Interviewer: The target is a putative quinol monooxygenase from Flavobacteriaceae: MKVYISAIITSKPEFQDEVREALMDLVKATQQEEACILYDLHQDIDDGNRFLFYEIWEDQEGLDKHNQMPHIKTFQAFSQGKLQVPVMVYKAMKI

The starting antibody Fv, numbered sequentially along each chain, is: VH: EVKLEESGGGLVQPGRSMKLSCVASGFDFEFFWANWVRQSPEKGLEWIAQITGGGDNAETYYSDSVKGRFTISRDDSKSSVYLQMKNLRSEDMGIYYCTWYGFSKHNWGQGTSVTVSS VL: DVVMTQTPLSLPVSLGDQASISCRSSQSLEARNGVNYLHWYLQKPGQSPKLLIHRASNRVSGVPDRFSGSGSGTDFTLKISRVEAEDLGVYFCSQDLTYPYTFGGGTKLELK

In silico complex, binder last:
């Protein structure tokens, strides 16, 4: 069954540009994963510190593999100290 | 300031081995996704290998021309990346650069020369 | 492998001229998100390559605005609006969308 993810990354203002560039690198790497059906990144118009992911994965196994990939681990390390709040992740079903 | 410094090049006979080093400073080494790129008059710039960040989850990638002969590795405690080159051939001759691109960083080292000659 | 073809191989100029360098790829460099993973480097004599433009059109900090990149898909162009002496050297395009990462053969920008 497909897995639908919505995620919110909120940078500190002084790191907004760095976080945006890192997220673009994350998109590049993630789109190459076999199980990745969709990996769209948007920046909130009203709050430029807020970045929104919409993701579709082939199955839970593919999402589990994604969460162990080097680009995810690299972003997790990079983002320490640069976010206002922890990354918010919502796993959903299509209704 | 970000610095990448290669070392370990020199003269080597065909069929022998050589190990290159790249020492990184001026940024958090955990972000460092290292590439080796070589340059020769015959082939120009040629990507050779990559080792990702991600600690124990780091992955390695190789060009077909070196797969099975070259090994890229990292030692985070020394902020270093290595390229172990085995069974060297004349077509491996060139200047080897350690490079990093991503996360607002775009750096190449100065290069280390590898000469393969009898 | 993605083949990167640069033209011309040599570009003789006078200082102050406009220069235009083409890079064509054998496969699209446009990812699903619309981003083109095509980069431009300059290698000055005796130096390592230095990144000028990333993702087709984005100048690296400190690169003069006389450098501009354009194009998408398989066709890309680097323009220098007014060549200065420090711009002389070999220009390379590269792609890092697909392994193995590949480079163009280079364009030597040199004085007439």
């Amino acid at each position: 069954m497909k897995v639908y993810i919505s995620a919110i990354i909120t940078s500190k203002p002084e790191f907004q540009d760095e976080v945006r560039e890192a997220l673009m690198d994350l998109v590049k790497a993630t789109q190459q994963e076999e199980a990745c059906i969709l990996y769209d990144l948007h920046q909130d118009i009203d709050d430029g510190n807020r970045f929104l992911f919409y993701e579709i994965w082939e199955d839970q196994e593919g999402l589990d593999k994604h969460n162990q990939m080097p680009h995810i681990k690299t972003f997790q390390a990079f983002s320490q100290g640069k976010l206002q709040v922890p990354v918010m992740v919502y796993k959903a079903m299509k209704i | 300031e970000v610095k990448l410094e290669e070392s370990g090049g020199g003269l080597v006979q065909p069929g022998r081995s050589m190990k290159l080093s790249c020492v990184a400073s001026g940024f958090d080494f955990e972000f460092f996704w290292a590439n080796w790129v070589r340059q020769s008059p015959e082939k120009g710039l040629e990507w050779i290998a990559q080792i990702t960040g991600g600690g124990d989850n780091a992955e390695t990638y190789y060009s077909d021309s070196v797969k099975g002969r070259f090994t890229i590795s990292r030692d985070d405690s020394k902020s270093s990346v290595y390229l172990q080159m085995k069974n060297l051939r004349s077509e491996d001759m060139g200047i080897y650069y350690c490079t990093w691109y991503g996360f607002s960083k775009h750096n190449w080292g100065q290069g280390t020369s590898v000469t393969v000659s009898s | 492998d993605v083949v990167m073809t640069q033209t011309p191989l040599s570009l003789p100029v006078s200082l102050g001229d406009q220069a235009s360098i083409s890079c064509r790829s054998s496969q699209s460099l446009e990812a699903r998100n619309g981003v083109n993973y095509l980069h431009w480097y300059l290698q000055k004599p005796g130096q390592s390559p230095k990144l000028l433009i990333h993702r087709a059109s984005n100048r690296v900090s400190g690169v003069p605005d006389r450098f501009s990149g354009s194009g998408s898909g398989t066709d890309f162009t680097l323009k220098i609006s007014r060549v200065e002496a420090e711009d002389l050297g070999v220009y390379f395009c590269s792609q890092d969308l697909t392994y193995p990462y590949t480079f163009g053969g280079g364009t030597k920008l040199e004085l007439k």

Designer: Every structure and change in binding discussed here is predicted, not measured.

Interviewer: Before I order E to D at heavy-chain position 59, does it hurt binding?

Designer: Yes, predicted binding suffers badly. Heavy-chain E59, in CDR-H2, rests against target P70, and the mutant cannot be placed reliably on the target. Aspartate keeps the charge but is one carbon shorter, so reach may matter here.

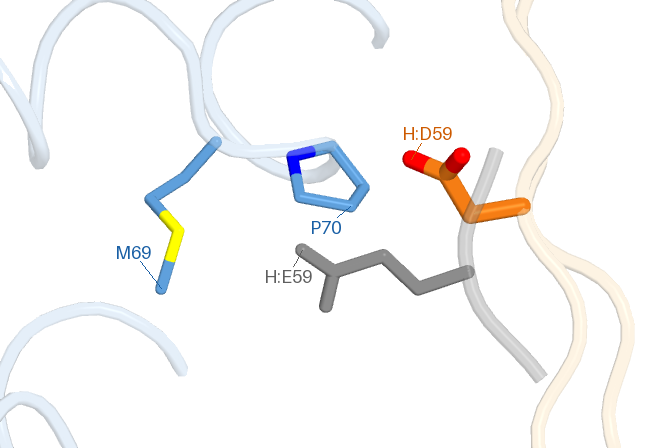
E to D at heavy-chain position 59, with the old side chain gray, the new one orange, and target M69 and P70 blue. The close-ups each come from a single predicted structure, whose polar contacts are dashed; the discussion ignores those that don't recur across predictions.

Interviewer: Summarise the effect of N to W at light-chain position 33 with L to E at light-chain position 97.

Designer: Greatly reduced predicted binding, with no dependable pose. In the parent sequence, light-chain N33 lies against target V27 and Q31, and light-chain L97 makes a backbone hydrogen bond with target Q32. One swap adds bulk and the other charge, and either could be responsible.

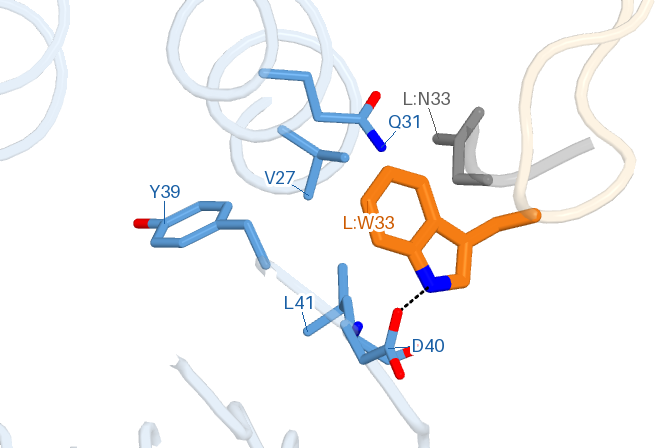
N to W at light-chain position 33, with target V27, Q31 and L41.

Interviewer: Is G to R at heavy-chain position 54 better than the parent sequence?

Designer: No, it is predicted to be a far poorer binder. Heavy-chain G54 only grazes target P70, K73 and T74. The mutant's placement is uncertain, but a long, positive arginine might crowd this spot or repel that lysine.

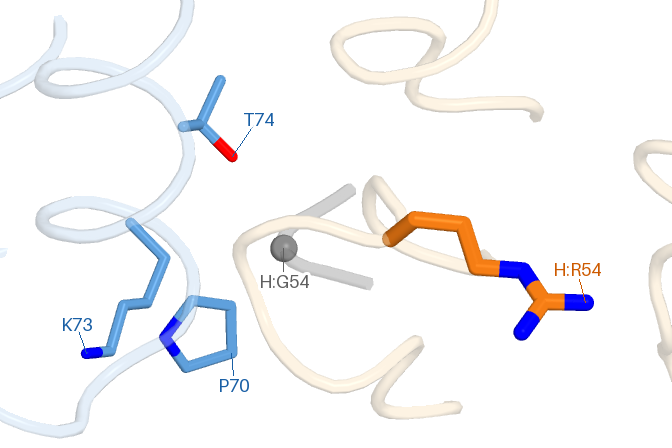
G to R at heavy-chain position 54, overlaid on the parent pose beside target P70, K73 and T74.

Interviewer: Would G to L at that same position hurt?

Designer: Yes, computed binding falls sharply, and no convincing complex emerges. Leucine is uncharged, so repulsion cannot explain both mutants. More likely, space beside the target helix is tight, or the loop needs a backbone shape that glycine adopts easily.

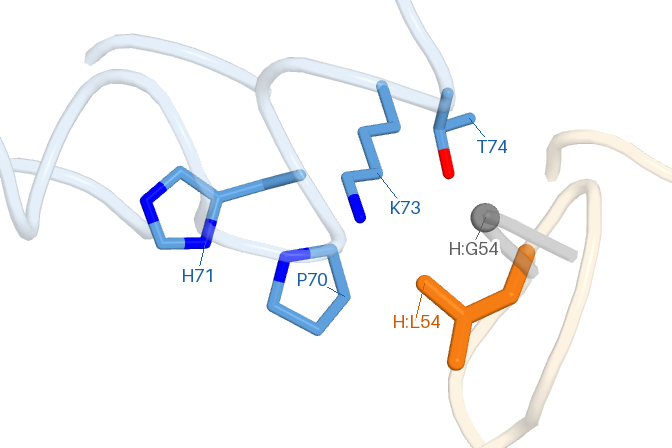
G to L at heavy-chain position 54, with target P70, H71, K73 and T74.

Interviewer: What is the consequence of N to S at light-chain position 33?

Designer: Much weaker predicted binding. Serine stays polar but may be too short to meet target V27 and Q31 as asparagine does. Without a trustworthy pose, that remains an inference.

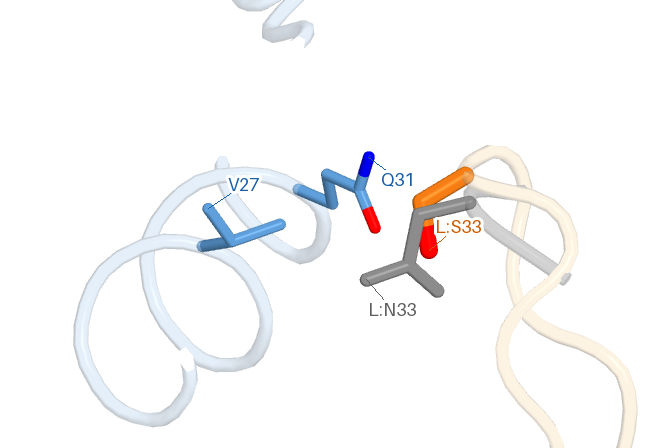
N to S at light-chain position 33, beside target V27 and Q31.

Interviewer: Does F to A at heavy-chain position 31, with F to S at heavy-chain position 103, make a better binder?

Designer: No, a far poorer one in the prediction, with no settled pose. Heavy-chain F31 covers target A77 and F78, while heavy-chain F103 contacts target A22, D25, T74 and F78. Removing both rings plausibly strips away hydrophobic packing, though their separate contributions are unresolved.

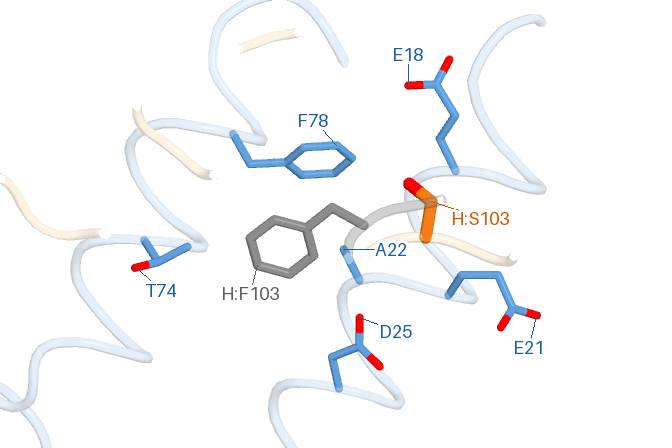
F to S at heavy-chain position 103, with target A22, D25, T74 and F78.

Interviewer: Before T to I at heavy-chain position 52 goes on the order sheet, does it cost any binding?

Designer: Yes, the expected loss is large. Heavy-chain T52 sits against target P70, and the mutant has no reliable placement. Isoleucine keeps the branching but trades the hydroxyl for a larger nonpolar group, so size or polarity may matter.

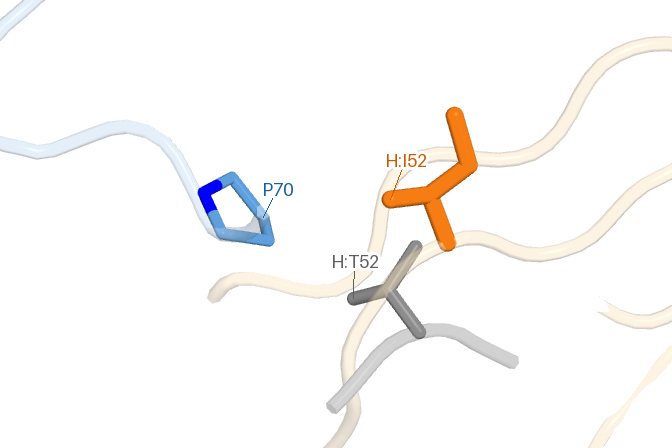
T to I at heavy-chain position 52, next to target P70.

Interviewer: Sum up N to F at heavy-chain position 57.

Designer: Strongly reduced binding, as modelled. Heavy-chain N57 hydrogen-bonds to the backbone of target Q68. The mutant's contacts are uncertain, but a phenyl ring cannot make that bond, which may explain the loss.

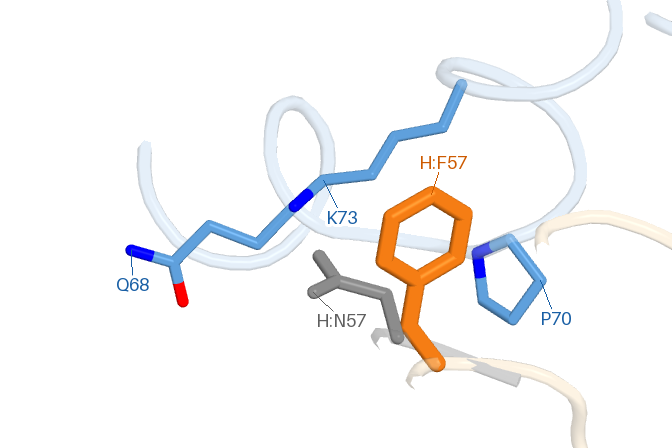
N to F at heavy-chain position 57, with target Q68, P70 and K73.

Interviewer: Does G to S at heavy-chain position 54 beat the parent sequence?

Designer: No, it is predicted to bind far less well, and its pose is unresolved. Even a small side chain fares badly near target P70, K73 and T74, suggesting a need for glycine itself. The parent sequence is still the starting one.

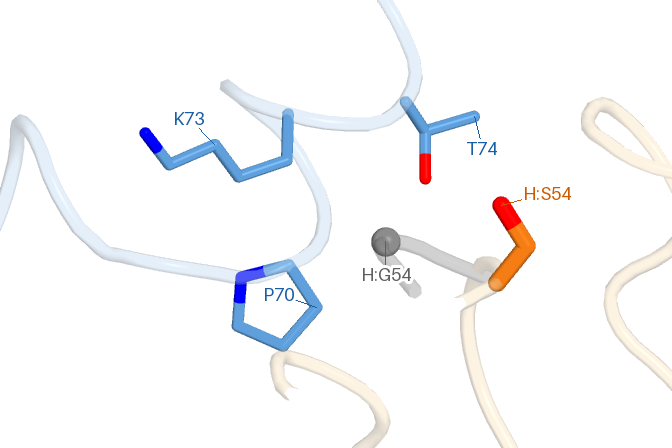
G to S at heavy-chain position 54, overlaid on the parent pose near target P70, K73 and T74.

Interviewer: If I order Y to W at light-chain position 37 with H to Y at light-chain position 54, does binding suffer?

Designer: No, predicted binding improves greatly, and this becomes the parent sequence. Light-chain Y37 contacts target K28, whereas W37 spans both M24 and K28. The larger ring plausibly suits methionine and the hydrocarbon stretch of lysine. Light-chain position 54, in the framework, only brushes target E21 before and after.

Elsewhere, light-chain L97 gains contact with target K28, while heavy-chain F31 eases off target A77 and light-chain N33 off target V27. Tryptophan shows the clearer change, but neither swap can take sole credit.

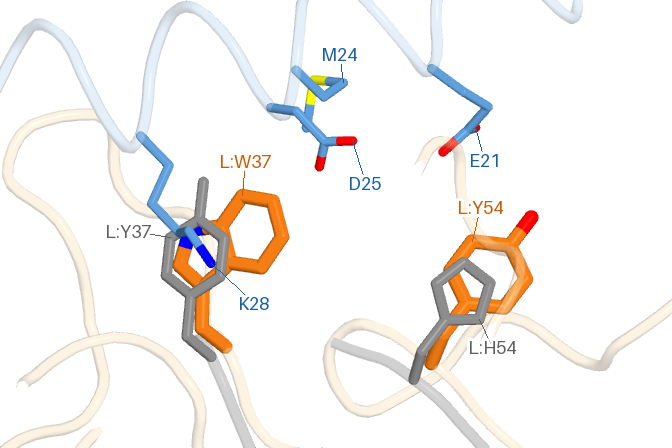
Y to W at light-chain position 37 and H to Y at light-chain position 54, with target E21, M24, D25 and K28.

Interviewer: What does F to I at heavy-chain position 103 do?

Designer: It sharply reduces computed binding and leaves no credible pose. In this parent sequence, heavy-chain F103 meets target A22 and F78 and makes a backbone hydrogen bond with target D25. Isoleucine is also hydrophobic, so the ring's flat shape or reach probably matters.

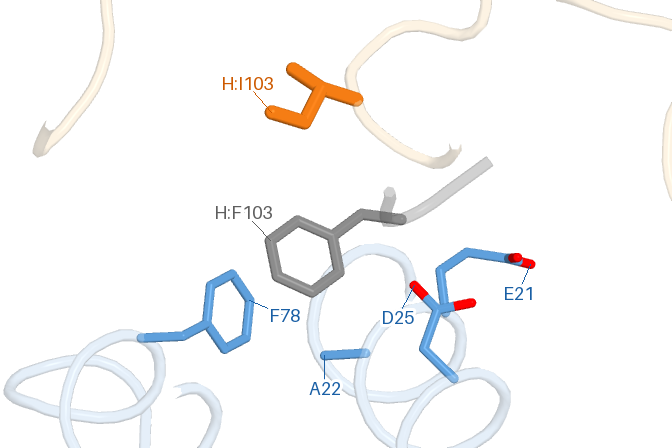
F to I at heavy-chain position 103, overlaid on the parent pose with target A22, D25 and F78.

Interviewer: Is S to W at heavy-chain position 104 a better binder than the parent sequence?

Designer: Yes, it is predicted to be better, and it carries forward. Serine touches only target E21. Tryptophan keeps that contact, reaches target A22 and F78, and makes a backbone hydrogen bond with target D25. Its broad ring seems suited to this nonpolar patch between helices.

Heavy-chain F103 gives up target F78, so part of the change is a handover. Heavy-chain N57 also gains contact with target K73, and light-chain W37 with target D25.

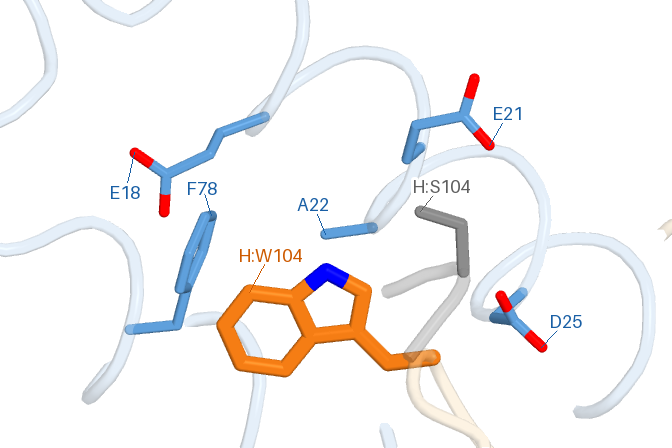
S to W at heavy-chain position 104, with the old binder overlaid on the new pose near target E21, A22, D25 and F78.

Interviewer: Is there any harm in E to F at heavy-chain position 30 with D to H at light-chain position 96?

Designer: Yes, predicted binding drops steeply, and the complex becomes uncertain. Heavy-chain E30 leans on target A77. Light-chain D96 forms a salt bridge and a backbone hydrogen bond with target K28, though it lies near the like-charged target D25. Losing the bridge could outweigh any relief from repulsion, but the heavy-chain swap may also contribute.

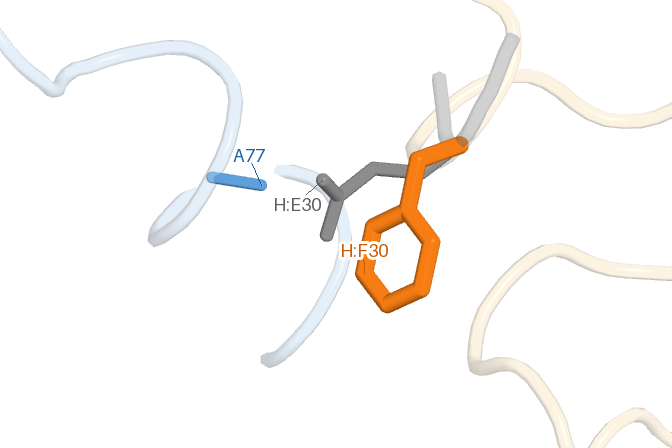
E to F at heavy-chain position 30, overlaid on the parent pose beside target A77.

Interviewer: Summarise G to P at heavy-chain position 54 with G to E at heavy-chain position 102.

Designer: Much lower expected binding, without a reliable pose. Heavy-chain G54 now makes a backbone hydrogen bond with target T74, which rigid proline, lacking an amide hydrogen, could disrupt. Heavy-chain G102 skims target D25 and K28, where glutamate would add bulk and charge. The two effects cannot be separated.

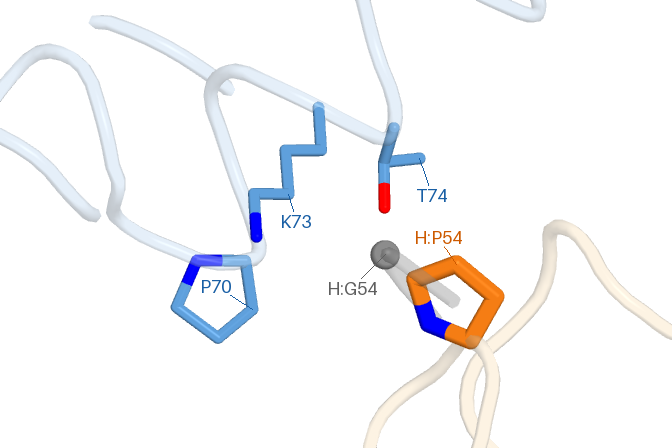
G to P at heavy-chain position 54, with target P70, K73 and T74.

Interviewer: Does N to R at light-chain position 33 improve on the parent sequence?

Designer: No, modelled binding is far poorer. Asparagine now touches target V27 and Q31 only lightly. Arginine reaches target L41, lying against it and hydrogen-bonding to its backbone, while heavy-chain N57 loses target K73. These contacts do not readily explain so large a drop.

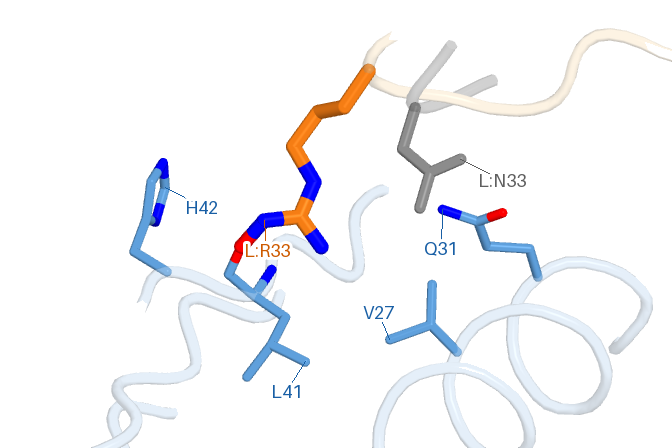
N to R at light-chain position 33, with target V27, Q31, L41 and H42.

Interviewer: Before I order T to Y at heavy-chain position 52 with W to Y at heavy-chain position 104, does the pair hurt?

Designer: Yes, predicted binding suffers greatly. Heavy-chain position 52 shifts from target P70 to H71. Heavy-chain Y104 keeps target E21 but loses A22, F78 and the bond to D25, although heavy-chain F103 regains target F78.

Heavy-chain E30 also loses target A77, heavy-chain W33 loses target P70, and heavy-chain N57 loses its bond to target Q68. The disturbance looks widespread, and either swap might start it.

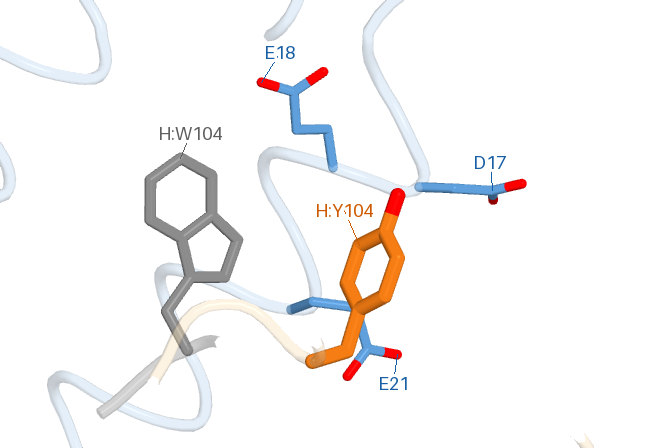
W to Y at heavy-chain position 104, with the old binder overlaid on the new pose near target D17, E18 and E21.

Interviewer: What follows from R to W at light-chain position 32 with Y to F at light-chain position 54?

Designer: Greatly reduced computed binding. Light-chain R32 contacts target Q31 and hydrogen-bonds to its backbone. Tryptophan spreads across target Q31, C36, I37 and L38 but lacks that bond. Light-chain position 54 loses its hydroxyl and still just grazes target E21. Wider packing may not repay the lost polar groups, though neither swap is isolated.

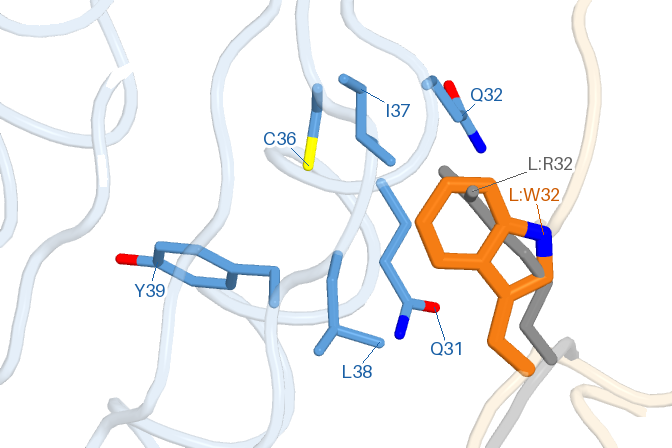
R to W at light-chain position 32, with target Q31, C36, I37 and L38.

Interviewer: Is F to T at heavy-chain position 31 better than the parent sequence?

Designer: Yes, it is the better binder by prediction, and the swap is kept. Threonine contacts target A77 and F78 just as phenylalanine does, so the contacts do not explain the gain. A smaller, partly polar side chain may simply fit more comfortably now that heavy-chain W104 also meets target F78.

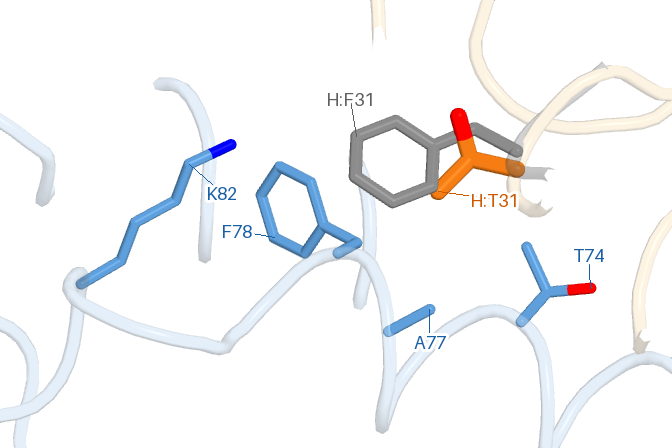
F to T at heavy-chain position 31, with target T74, A77, F78 and K82.

Interviewer: Which design is best overall?

Designer: The one combining F to T at heavy-chain position 31, S to W at heavy-chain position 104, Y to W at light-chain position 37 and H to Y at light-chain position 54. It is predicted to bind far better than the start, with a confidently modelled interface.

Its sequence is: VH: EVKLEESGGGLVQPGRSMKLSCVASGFDFETFWANWVRQSPEKGLEWIAQITGGGDNAETYYSDSVKGRFTISRDDSKSSVYLQMKNLRSEDMGIYYCTWYGFWKHNWGQGTSVTVSS VL: DVVMTQTPLSLPVSLGDQASISCRSSQSLEARNGVNWLHWYLQKPGQSPKLLIYRASNRVSGVPDRFSGSGSGTDFTLKISRVEAEDLGVYFCSQDLTYPYTFGGGTKLELK

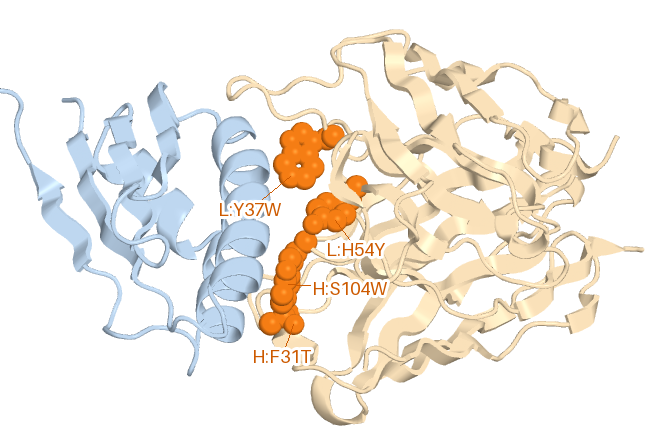
The final complex, with the target pale blue, the binder pale orange, and side chains that differ from the start as orange spheres.

Interviewer: What does this target want from a binder?

Designer: The predictions favor broad aromatic rings against its helices: heavy-chain W104 over target E21, A22 and F78, heavy-chain F103 against target D25, H71 and T74, and light-chain W37 across target M24, D25 and K28. That last ring comes paired with light-chain Y54, which ends up against target E21. At heavy-chain position 31, the smaller threonine is preferred to phenylalanine.

Around these, they favor keeping polar partners: light-chain D96 for target K28, heavy-chain N57 for the backbone of target Q68, and light-chain R32, which finally bonds to the backbone of target I37. Heavy-chain T52 and E59 flank target P70. Heavy-chain W33 bonds to target T74 and light-chain R55 forms a salt bridge with target E21, though no mutant tests those two.

They argue against replacing heavy-chain G54, shortening heavy-chain E59, putting larger hydrophobic groups at heavy-chain positions 52 and 57, or removing the ring at heavy-chain position 103. They also favor leaving light-chain N33 alone, since serine and arginine both lower predicted binding, even though arginine makes new contacts.